Interviewer: The target is sulfite reductase from Thermodesulfobacteriota, possibly just one domain of it.

Target sequence: METVEYMGKTFSVDEDGFIDDFNNYCPEWLQWVKTVEGIDEINDEHMKLVVVLRDYYAKNGIAPMVRILSKTTGFKLKHIYELFPSGPGKGACKMAALPKPTGCV

Starting minibinder: GKKKHKLSKAEKKLIKIAKKVLKKAKKQKDPDVKEEMEVIAETVIKLVKKGEHKRIKDALSGFKGDDKKEVKHVLKLIRKALKEVEKQQ

Predicted starting complex, target first:
């Protein structure tokens, strides 16, 4: 575990930069991940994805697969990858304070 | 600022496989399968050309649990070819 200090907040993260606690989600965490992922501005579409991911995880205990995320938000999958170039697994899930996805590719 | 990355033999082979996936995606009747195959292939090509093959596994992790045979087959092909790229590094 590593420690990140940003904008007066301290976060515990794993070796891939995922926060250790779903409930430590906050505006400072959003801005930190924006910086790390190289996202220019967090807009309403980014936030829609983050909110959908958080709601789905809270209900199901796992992140949704990309088809579910696309259908739920109404975003085409290509657009999701434009919003989060690292993909929804690493980029969007990290920003949403979800644990690192355990899926294999 | 685009960096020019010289492609290894294994990286060229991975891109060739991804391009074949794009051609097969054009033939898919299921629009979800078509889009998923396209995104997988485009993501692989983009990351390999940027010299960032190490990010491919994480970028595609959201496809875990996909129940479509065509998508599962594509992911398996990409994983096998990616392992060859990793061995040459």
């Amino acid at each position: 575990m590593e420690t990140v200090e940003y904008m007066g907040k301290t976060f515990s993260v794993d070796e891939d930069g995922f926060i250790d606690d779903f409930n430590n989600y906050c505006p400072e965490w959003l801005q930190w991940v924006k910086t790390v992922e190289g996202i220019d501005e967090i807009n309403d579409e980014h936030m829609k994805l983050v909110v959908v991911l958080r709601d789905y995880y809270a209900k199901n205990g796992i992140a949704p697969m990309v088809r579910i995320l696309s259908k739920t938000t109404g975003f085409k999958l290509k657009h999701i990858y434009e919003l989060f170039p690292s993909g929804p697994g690493k980029g969007a899930c990290k920003m949403a304070a979800l644990p690192k996805p355990t899926g294999c590719v | 600022g685009k960096k020019k990355h010289k492609l290894s033999k294994a990286e060229k082979k991975l891109i060739k496989i991804a391009k074949k996936v794009l051609k097969k995606a054009k033939k898919q009747k299921d629009p979800d399968v078509k889009e998923e195959m396209e995104v997988i292939a485009e993501t692989v090509i983009k990351l390999v050309k940027k010299g960032e093959h190490k990010r491919i596994k994480d970028a595609l992790s959201g496809f875990k649990g996909d129940d479509k045979k065509e998508v599962k087959h594509v992911l398996k092909l990409i994983r096998k070819a990616l392992k060859e790229v990793e061995k040459q590094q």

Designer: All structures and binding outcomes here are a model's predictions, not measurements.

Interviewer: The first step puts methionine in place of the binder's Leu75, a fourth-helix residue that only grazes the target's Val105. What happens?

Designer: Predicted binding is weaker. Met75 finds no lasting partner, although the binder's Glu35 now meets the target's Lys76. The contacts leave the decline unexplained.

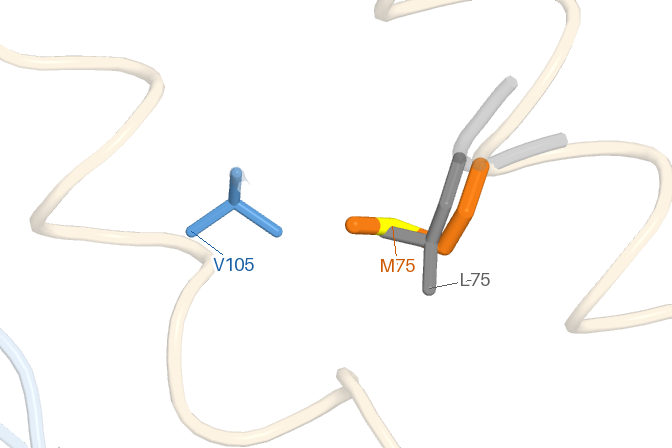
Methionine in place of Leu75 near Val105, with the old side chain gray, the new one orange and target residues blue. The close-ups each come from a single predicted structure, whose polar contacts are dashed; some don't hold up in repeat predictions, and the text doesn't count them.

Interviewer: What about alanine in place of Gly62, in the binder's third helix? The glycine makes a backbone-to-backbone hydrogen bond with the target's Val66.

Designer: That ranks worse. Alanine rests against the target's Val66 and Pro88, but the hydrogen bond is gone. In this setting, the added methyl group may not repay that loss.

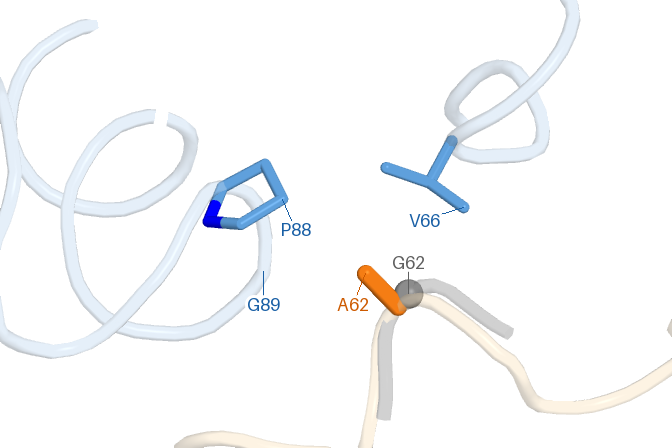
Alanine in place of Gly62, with the target's Val66, Pro88 and Gly89.

Interviewer: And tyrosine in place of the binder's Arg79, which brushes the target's Val105 from the fourth helix?

Designer: By the model, it is less likely to bind. The tyrosine makes no persistent contact with the target, and with so little touching either way, the cause is unclear.

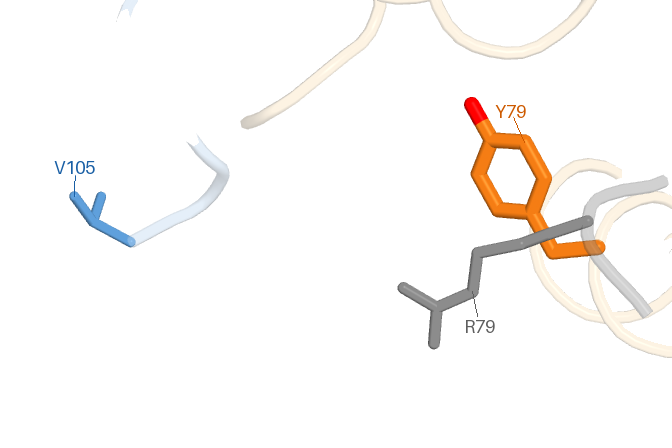
Tyrosine in place of Arg79, with the target's Val105.

Interviewer: In the binder's third helix, Leu60 lies against the target's Val105. How does isoleucine in place of Leu60 do?

Designer: Predicted binding is greatly reduced. Isoleucine gives up Val105 and only skims the target's Tyr81, while the binder's Lys68 leaves the target's Arg67. Isoleucine branches closer to the backbone, which may fit this helical position poorly.

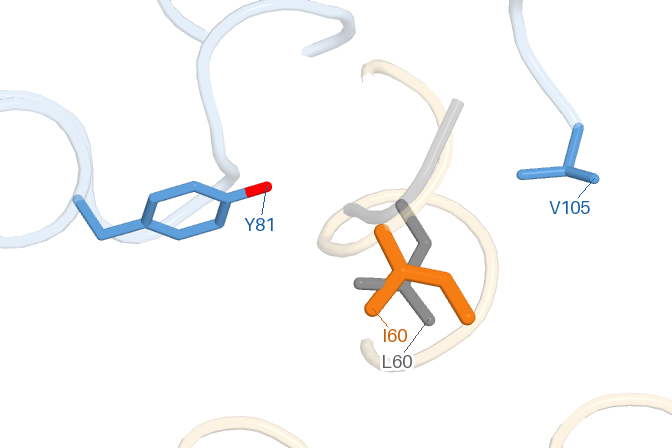
Isoleucine in place of Leu60, with the target's Tyr81 and Val105.

Interviewer: Take aspartate in place of Glu36, on the binder's second helix. The glutamate forms a salt bridge with the target's Arg67.

Designer: That is predicted to destabilize the complex severely. Asp36 keeps the bridge, and the binder's Asp32 and Glu35 gain their own to Arg67, but its loop residues Asp66, Asp67 and Lys68 lose hold of that arginine. The shorter side chain may draw Arg67 into a less favorable arrangement. The starting sequence remains the best design so far.

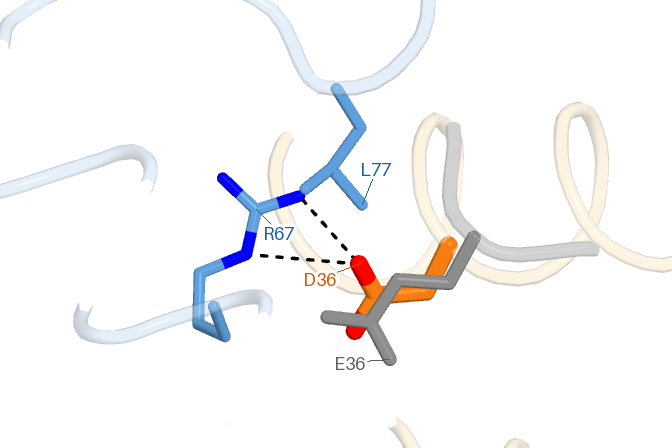
Aspartate in place of Glu36, with the target's Arg67 and Leu77.

Interviewer: This step combines tyrosine in place of Lys57 with tyrosine in place of Gly62. On the binder's third helix, the lysine lightly touches the target's Val105, and the glycine has its backbone bond to Val66.

Designer: The pair ranks worse. Tyr57 has no regular partner. Tyr62 hydrogen-bonds to the backbone of the target's Pro64 and contacts Val66, Pro88 and Gly89. Elsewhere, the binder's Arg55 gains contacts, while its Asp32 and Asp66 lose the target's Lys71 and Met65, respectively. Neither swap can be blamed separately.

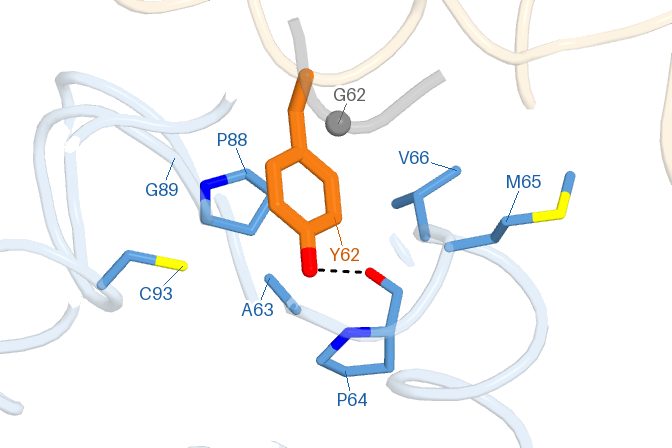
Tyrosine in place of Gly62, with target residues including Pro64, Val66, Pro88 and Gly89.

Interviewer: What does histidine in place of Thr43 do? That threonine, in the binder's second helix, only just reaches the target's Tyr81.

Designer: Predicted binding is stronger, making this the best design so far. His43 lies against the target's Tyr81 and Pro85 and hydrogen-bonds to the Pro85 backbone. A polar ring probably suits this spot by offering both a flat face and a bonding group. The binder's Arg55 and Asp32 also gain salt bridges, to the target's Glu37 and Arg67 respectively, though its Gly62 loses the backbone bond and Asp67 loses its bridge.

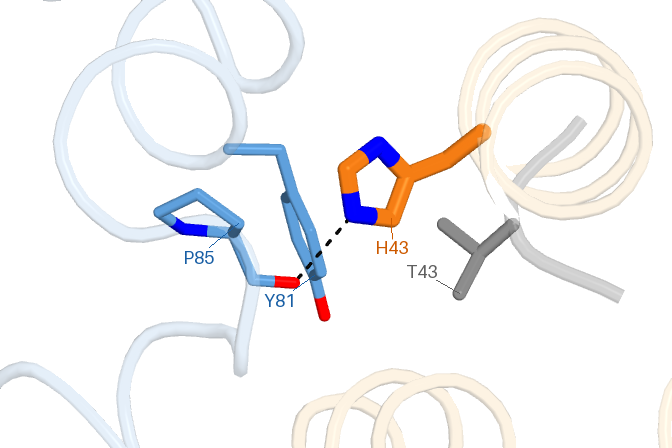
Histidine in place of Thr43, with the target's Tyr81 and Pro85.

Interviewer: With His43 carried forward, consider arginine in place of Gly65. This binder loop residue has glancing contact with the target's Met65, Gly103 and Val105.

Designer: Predicted binding is essentially unchanged, so the glycine stays. Arg65 hydrogen-bonds to the backbone of the target's Ala63 and Pro64 and leans on Met65, but the binder's Phe63 loses the target's Leu77. Gains and losses may cancel.

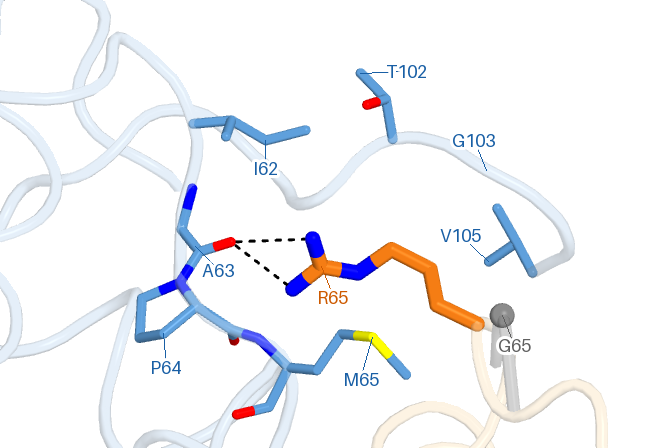
Arginine in place of Gly65, with target residues including Ala63, Pro64 and Met65.

Interviewer: Now take alanine in place of Gly62 together with serine in place of Asp66. The binder's glycine here grazes the target's Val66, Tyr81, Pro88 and Gly89, and its loop aspartate grazes Met65.

Designer: Together they are predicted to stabilize the complex, and both join the best design so far. Ala62 sits against the target's Pro88, while Ser66 has no lasting contact. The binder's Ala59 shifts its side-chain contact from the target's Tyr81 to Ser86. Alanine may cost less now that the glycine's backbone bond is already gone, but the gain could equally come from the serine or the combination.

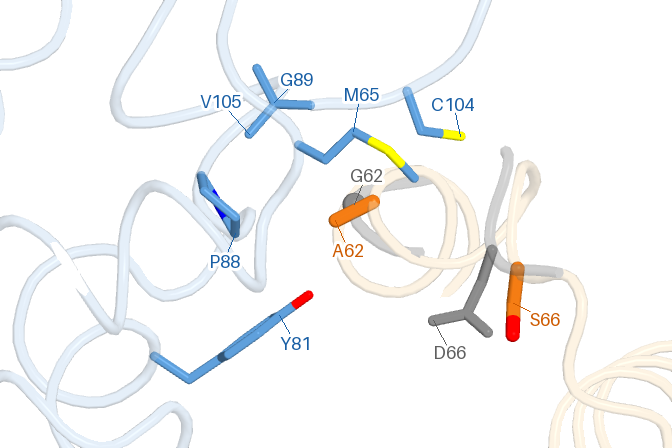
Alanine in place of Gly62 and serine in place of Asp66, with target residues including Met65, Tyr81 and Pro88.

Interviewer: What about glycine in place of Ala59? From the binder's third helix, the alanine touches the target's Ser86, and its backbone hydrogen-bonds to Tyr81.

Designer: It ranks about the same and is not kept. Gly59 preserves the Tyr81 bond and adds a backbone bond to Ser86, while the binder's His43 loses the target's Pro85. That looks like an even trade.

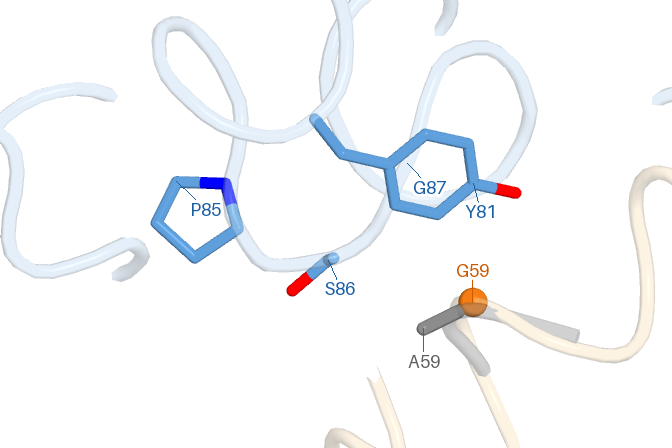
Glycine in place of Ala59, with the target's Tyr81, Pro85, Ser86 and Gly87.

Interviewer: The binder's Arg55, in the third helix, forms a salt bridge and a hydrogen bond with the target's Glu37, touches Pro85 and Ser86, and hydrogen-bonds to Ser86. How does tyrosine in place of Arg55 fare?

Designer: It is far less likely to bind, by the model. The binder settles in a different position, with Tyr55 against the target's Lys90 and the binder's His43 parted from Pro85. New contacts include a bridge from the binder's Glu38 to the target's Lys78. Still, a neutral ring cannot pair with Glu37 as arginine does, which probably removes an anchor.

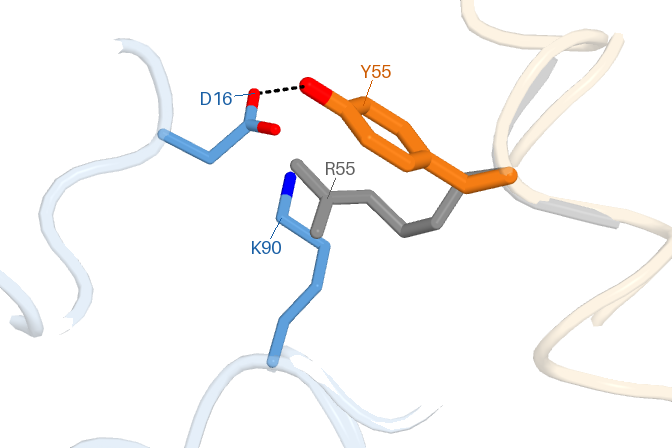
Tyrosine in place of Arg55, with the old binder laid onto the new pose and the target's Asp16 and Lys90 shown.

Interviewer: And valine in place of the binder's His43, which contacts the target's Tyr81 and Pro85 and bonds to the latter's backbone?

Designer: Predicted binding is much weaker. Valine keeps Tyr81 but loses Pro85. Like the original threonine, it is short and branched, which suggests this position needs histidine's reach and perhaps its hydrogen bond.

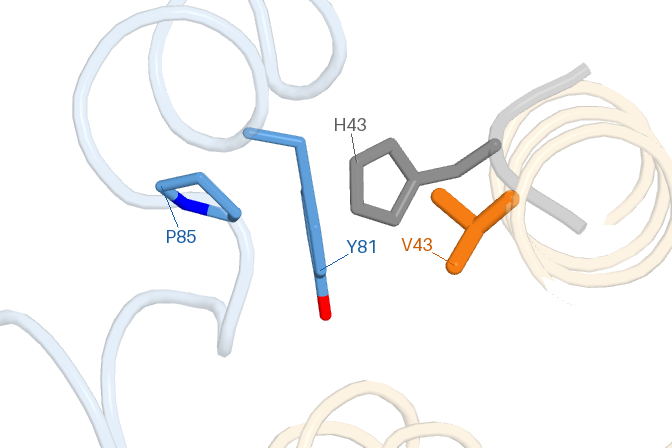
Valine in place of His43, with the target's Tyr81 and Pro85.

Interviewer: This step pairs tyrosine in place of Asp32 with arginine in place of Gly65. The binder's second-helix aspartate holds the target's Arg67 through close contact, a salt bridge and a backbone hydrogen bond. The glycine brushes the target's Met65 and Cys104.

Designer: Predicted binding is reduced. Tyr32 still touches Arg67 but without those bonds, and the binder's Glu36 loses its bridge too. Arg65 meets the target's Gly103. Lost charge pairing may contribute, but this step cannot separate the swaps.

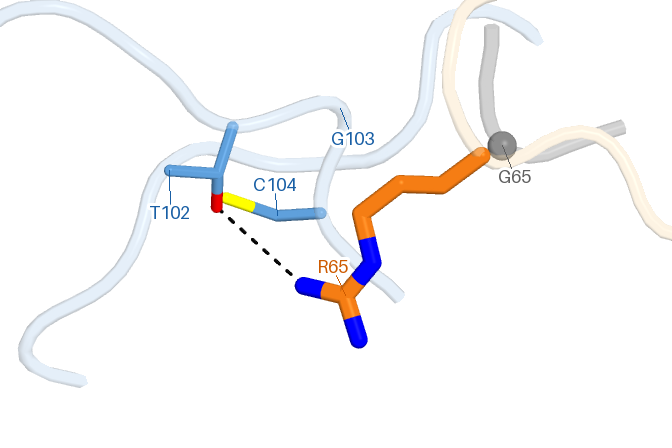
Arginine in place of Gly65, with the target's Thr102, Gly103 and Cys104.

Interviewer: What about just tryptophan in place of the binder's Asp32, the same partner of the target's Arg67?

Designer: The ranking hardly moves, and the aspartate stays. The salt bridges from binder positions 32 and 36 disappear, but tryptophan spreads across the target's Val66, Arg67, Ser70 and Leu77. Its broad ring may make up for the lost charge pairing.

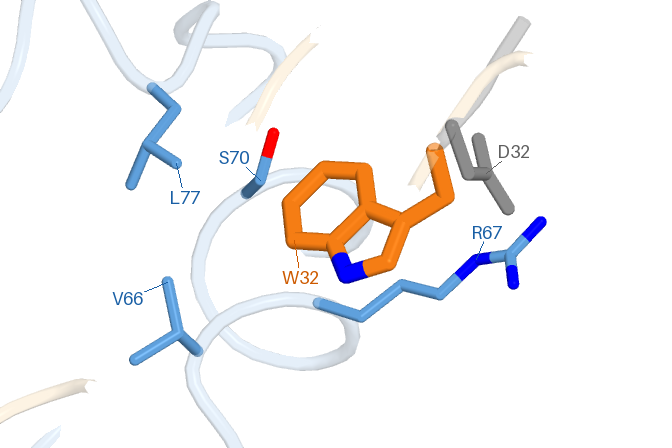
Tryptophan in place of Asp32, with the target's Val66, Arg67, Ser70 and Leu77.

Interviewer: How about leucine in place of the binder's Arg55, which engages the target's Glu37, Pro85 and Ser86?

Designer: That ranks far worse. Leucine makes only faint contact with Ser86, though the binder's Ala62 gains the target's Val66. As with tyrosine, the likely problem is losing a long, positive side chain that can reach Glu37.

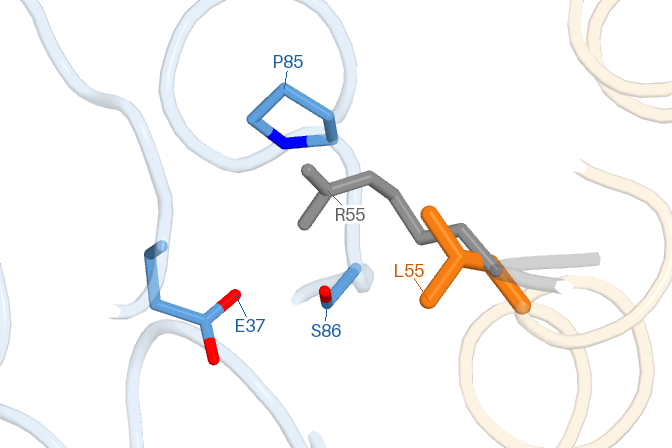
Leucine in place of Arg55, with the target's Glu37, Pro85 and Ser86.

Interviewer: And tyrosine in place of Glu35? This second-helix binder residue bridges to the target's Arg67, rests on Leu77 and hydrogen-bonds to that leucine's backbone.

Designer: The swap is predicted to destabilize the complex greatly. Tyr35 trades those contacts for a hydrogen bond to the backbone of the target's Lys78. The binder's Glu42 gains a bridge to Lys78, while its Phe63 loses the target's Val66. Glutamate seems better suited to tying Arg67 and Leu77 together.

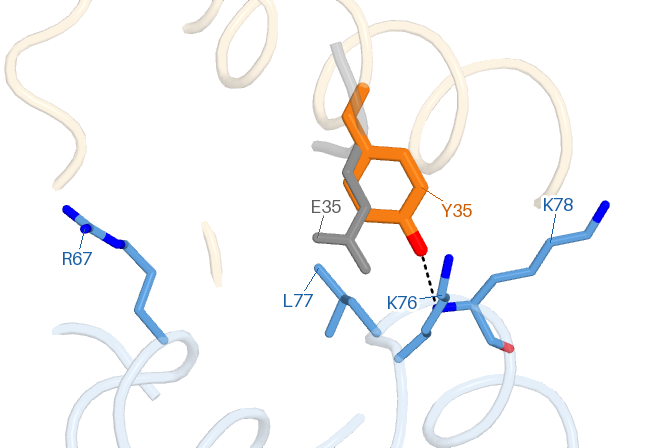
Tyrosine in place of Glu35, with the target's Arg67, Lys76, Leu77 and Lys78.

Interviewer: Consider tyrosine in place of Asp32 along with tyrosine in place of Arg55. Those binder residues grip the target's Arg67 and its Glu37, Pro85 and Ser86 patch, respectively.

Designer: Predicted binding falls sharply. The model cannot place this binder reliably, so no new contacts can be described. Tyr55 alone brings a large drop and may be explanation enough.

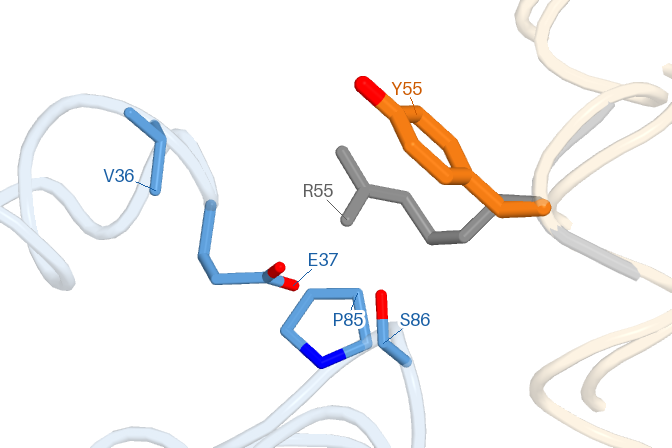
Tyrosine in place of Arg55, with the variant laid onto the earlier design's pose and the target's Val36, Glu37, Pro85 and Ser86 shown.

Interviewer: Which design comes out best overall?

Designer: The one with histidine in place of Thr43, alanine in place of Gly62 and serine in place of Asp66. It ranks far better than the start, and its interface is predicted with confidence.

Final sequence: GKKKHKLSKAEKKLIKIAKKVLKKAKKQKDPDVKEEMEVIAEHVIKLVKKGEHKRIKDALSAFKGSDKKEVKHVLKLIRKALKEVEKQQ

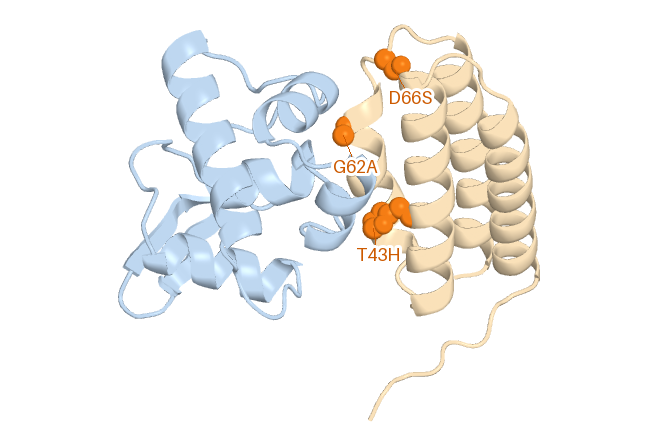
The whole final complex, with the target pale blue, the binder pale orange and side chains that differ from the start as orange spheres.

Interviewer: What does this target want from a binder?

Designer: The predictions favor acidic residues facing the target's Arg67, especially full-length glutamates at binder positions 35 and 36. Position 32 accepts aspartate or tryptophan. They also favor arginine at 55 for the target's Glu37 and Ser86, and histidine at 43 for Tyr81 and Pro85.

The binder's Val39 and Phe63 supply nonpolar contact around the target's Leu77 and Tyr81, and its Asp58 pairs with Lys90, though none of these is varied. Small residues suit binder position 59, and alanine at 62 is favored in the company of His43 and Ser66.

The predictions argue against tyrosine or leucine at 55, tyrosine at 35, aspartate at 36, short branched residues at 43 and isoleucine at 60. Extra contacts help little when they displace existing ones.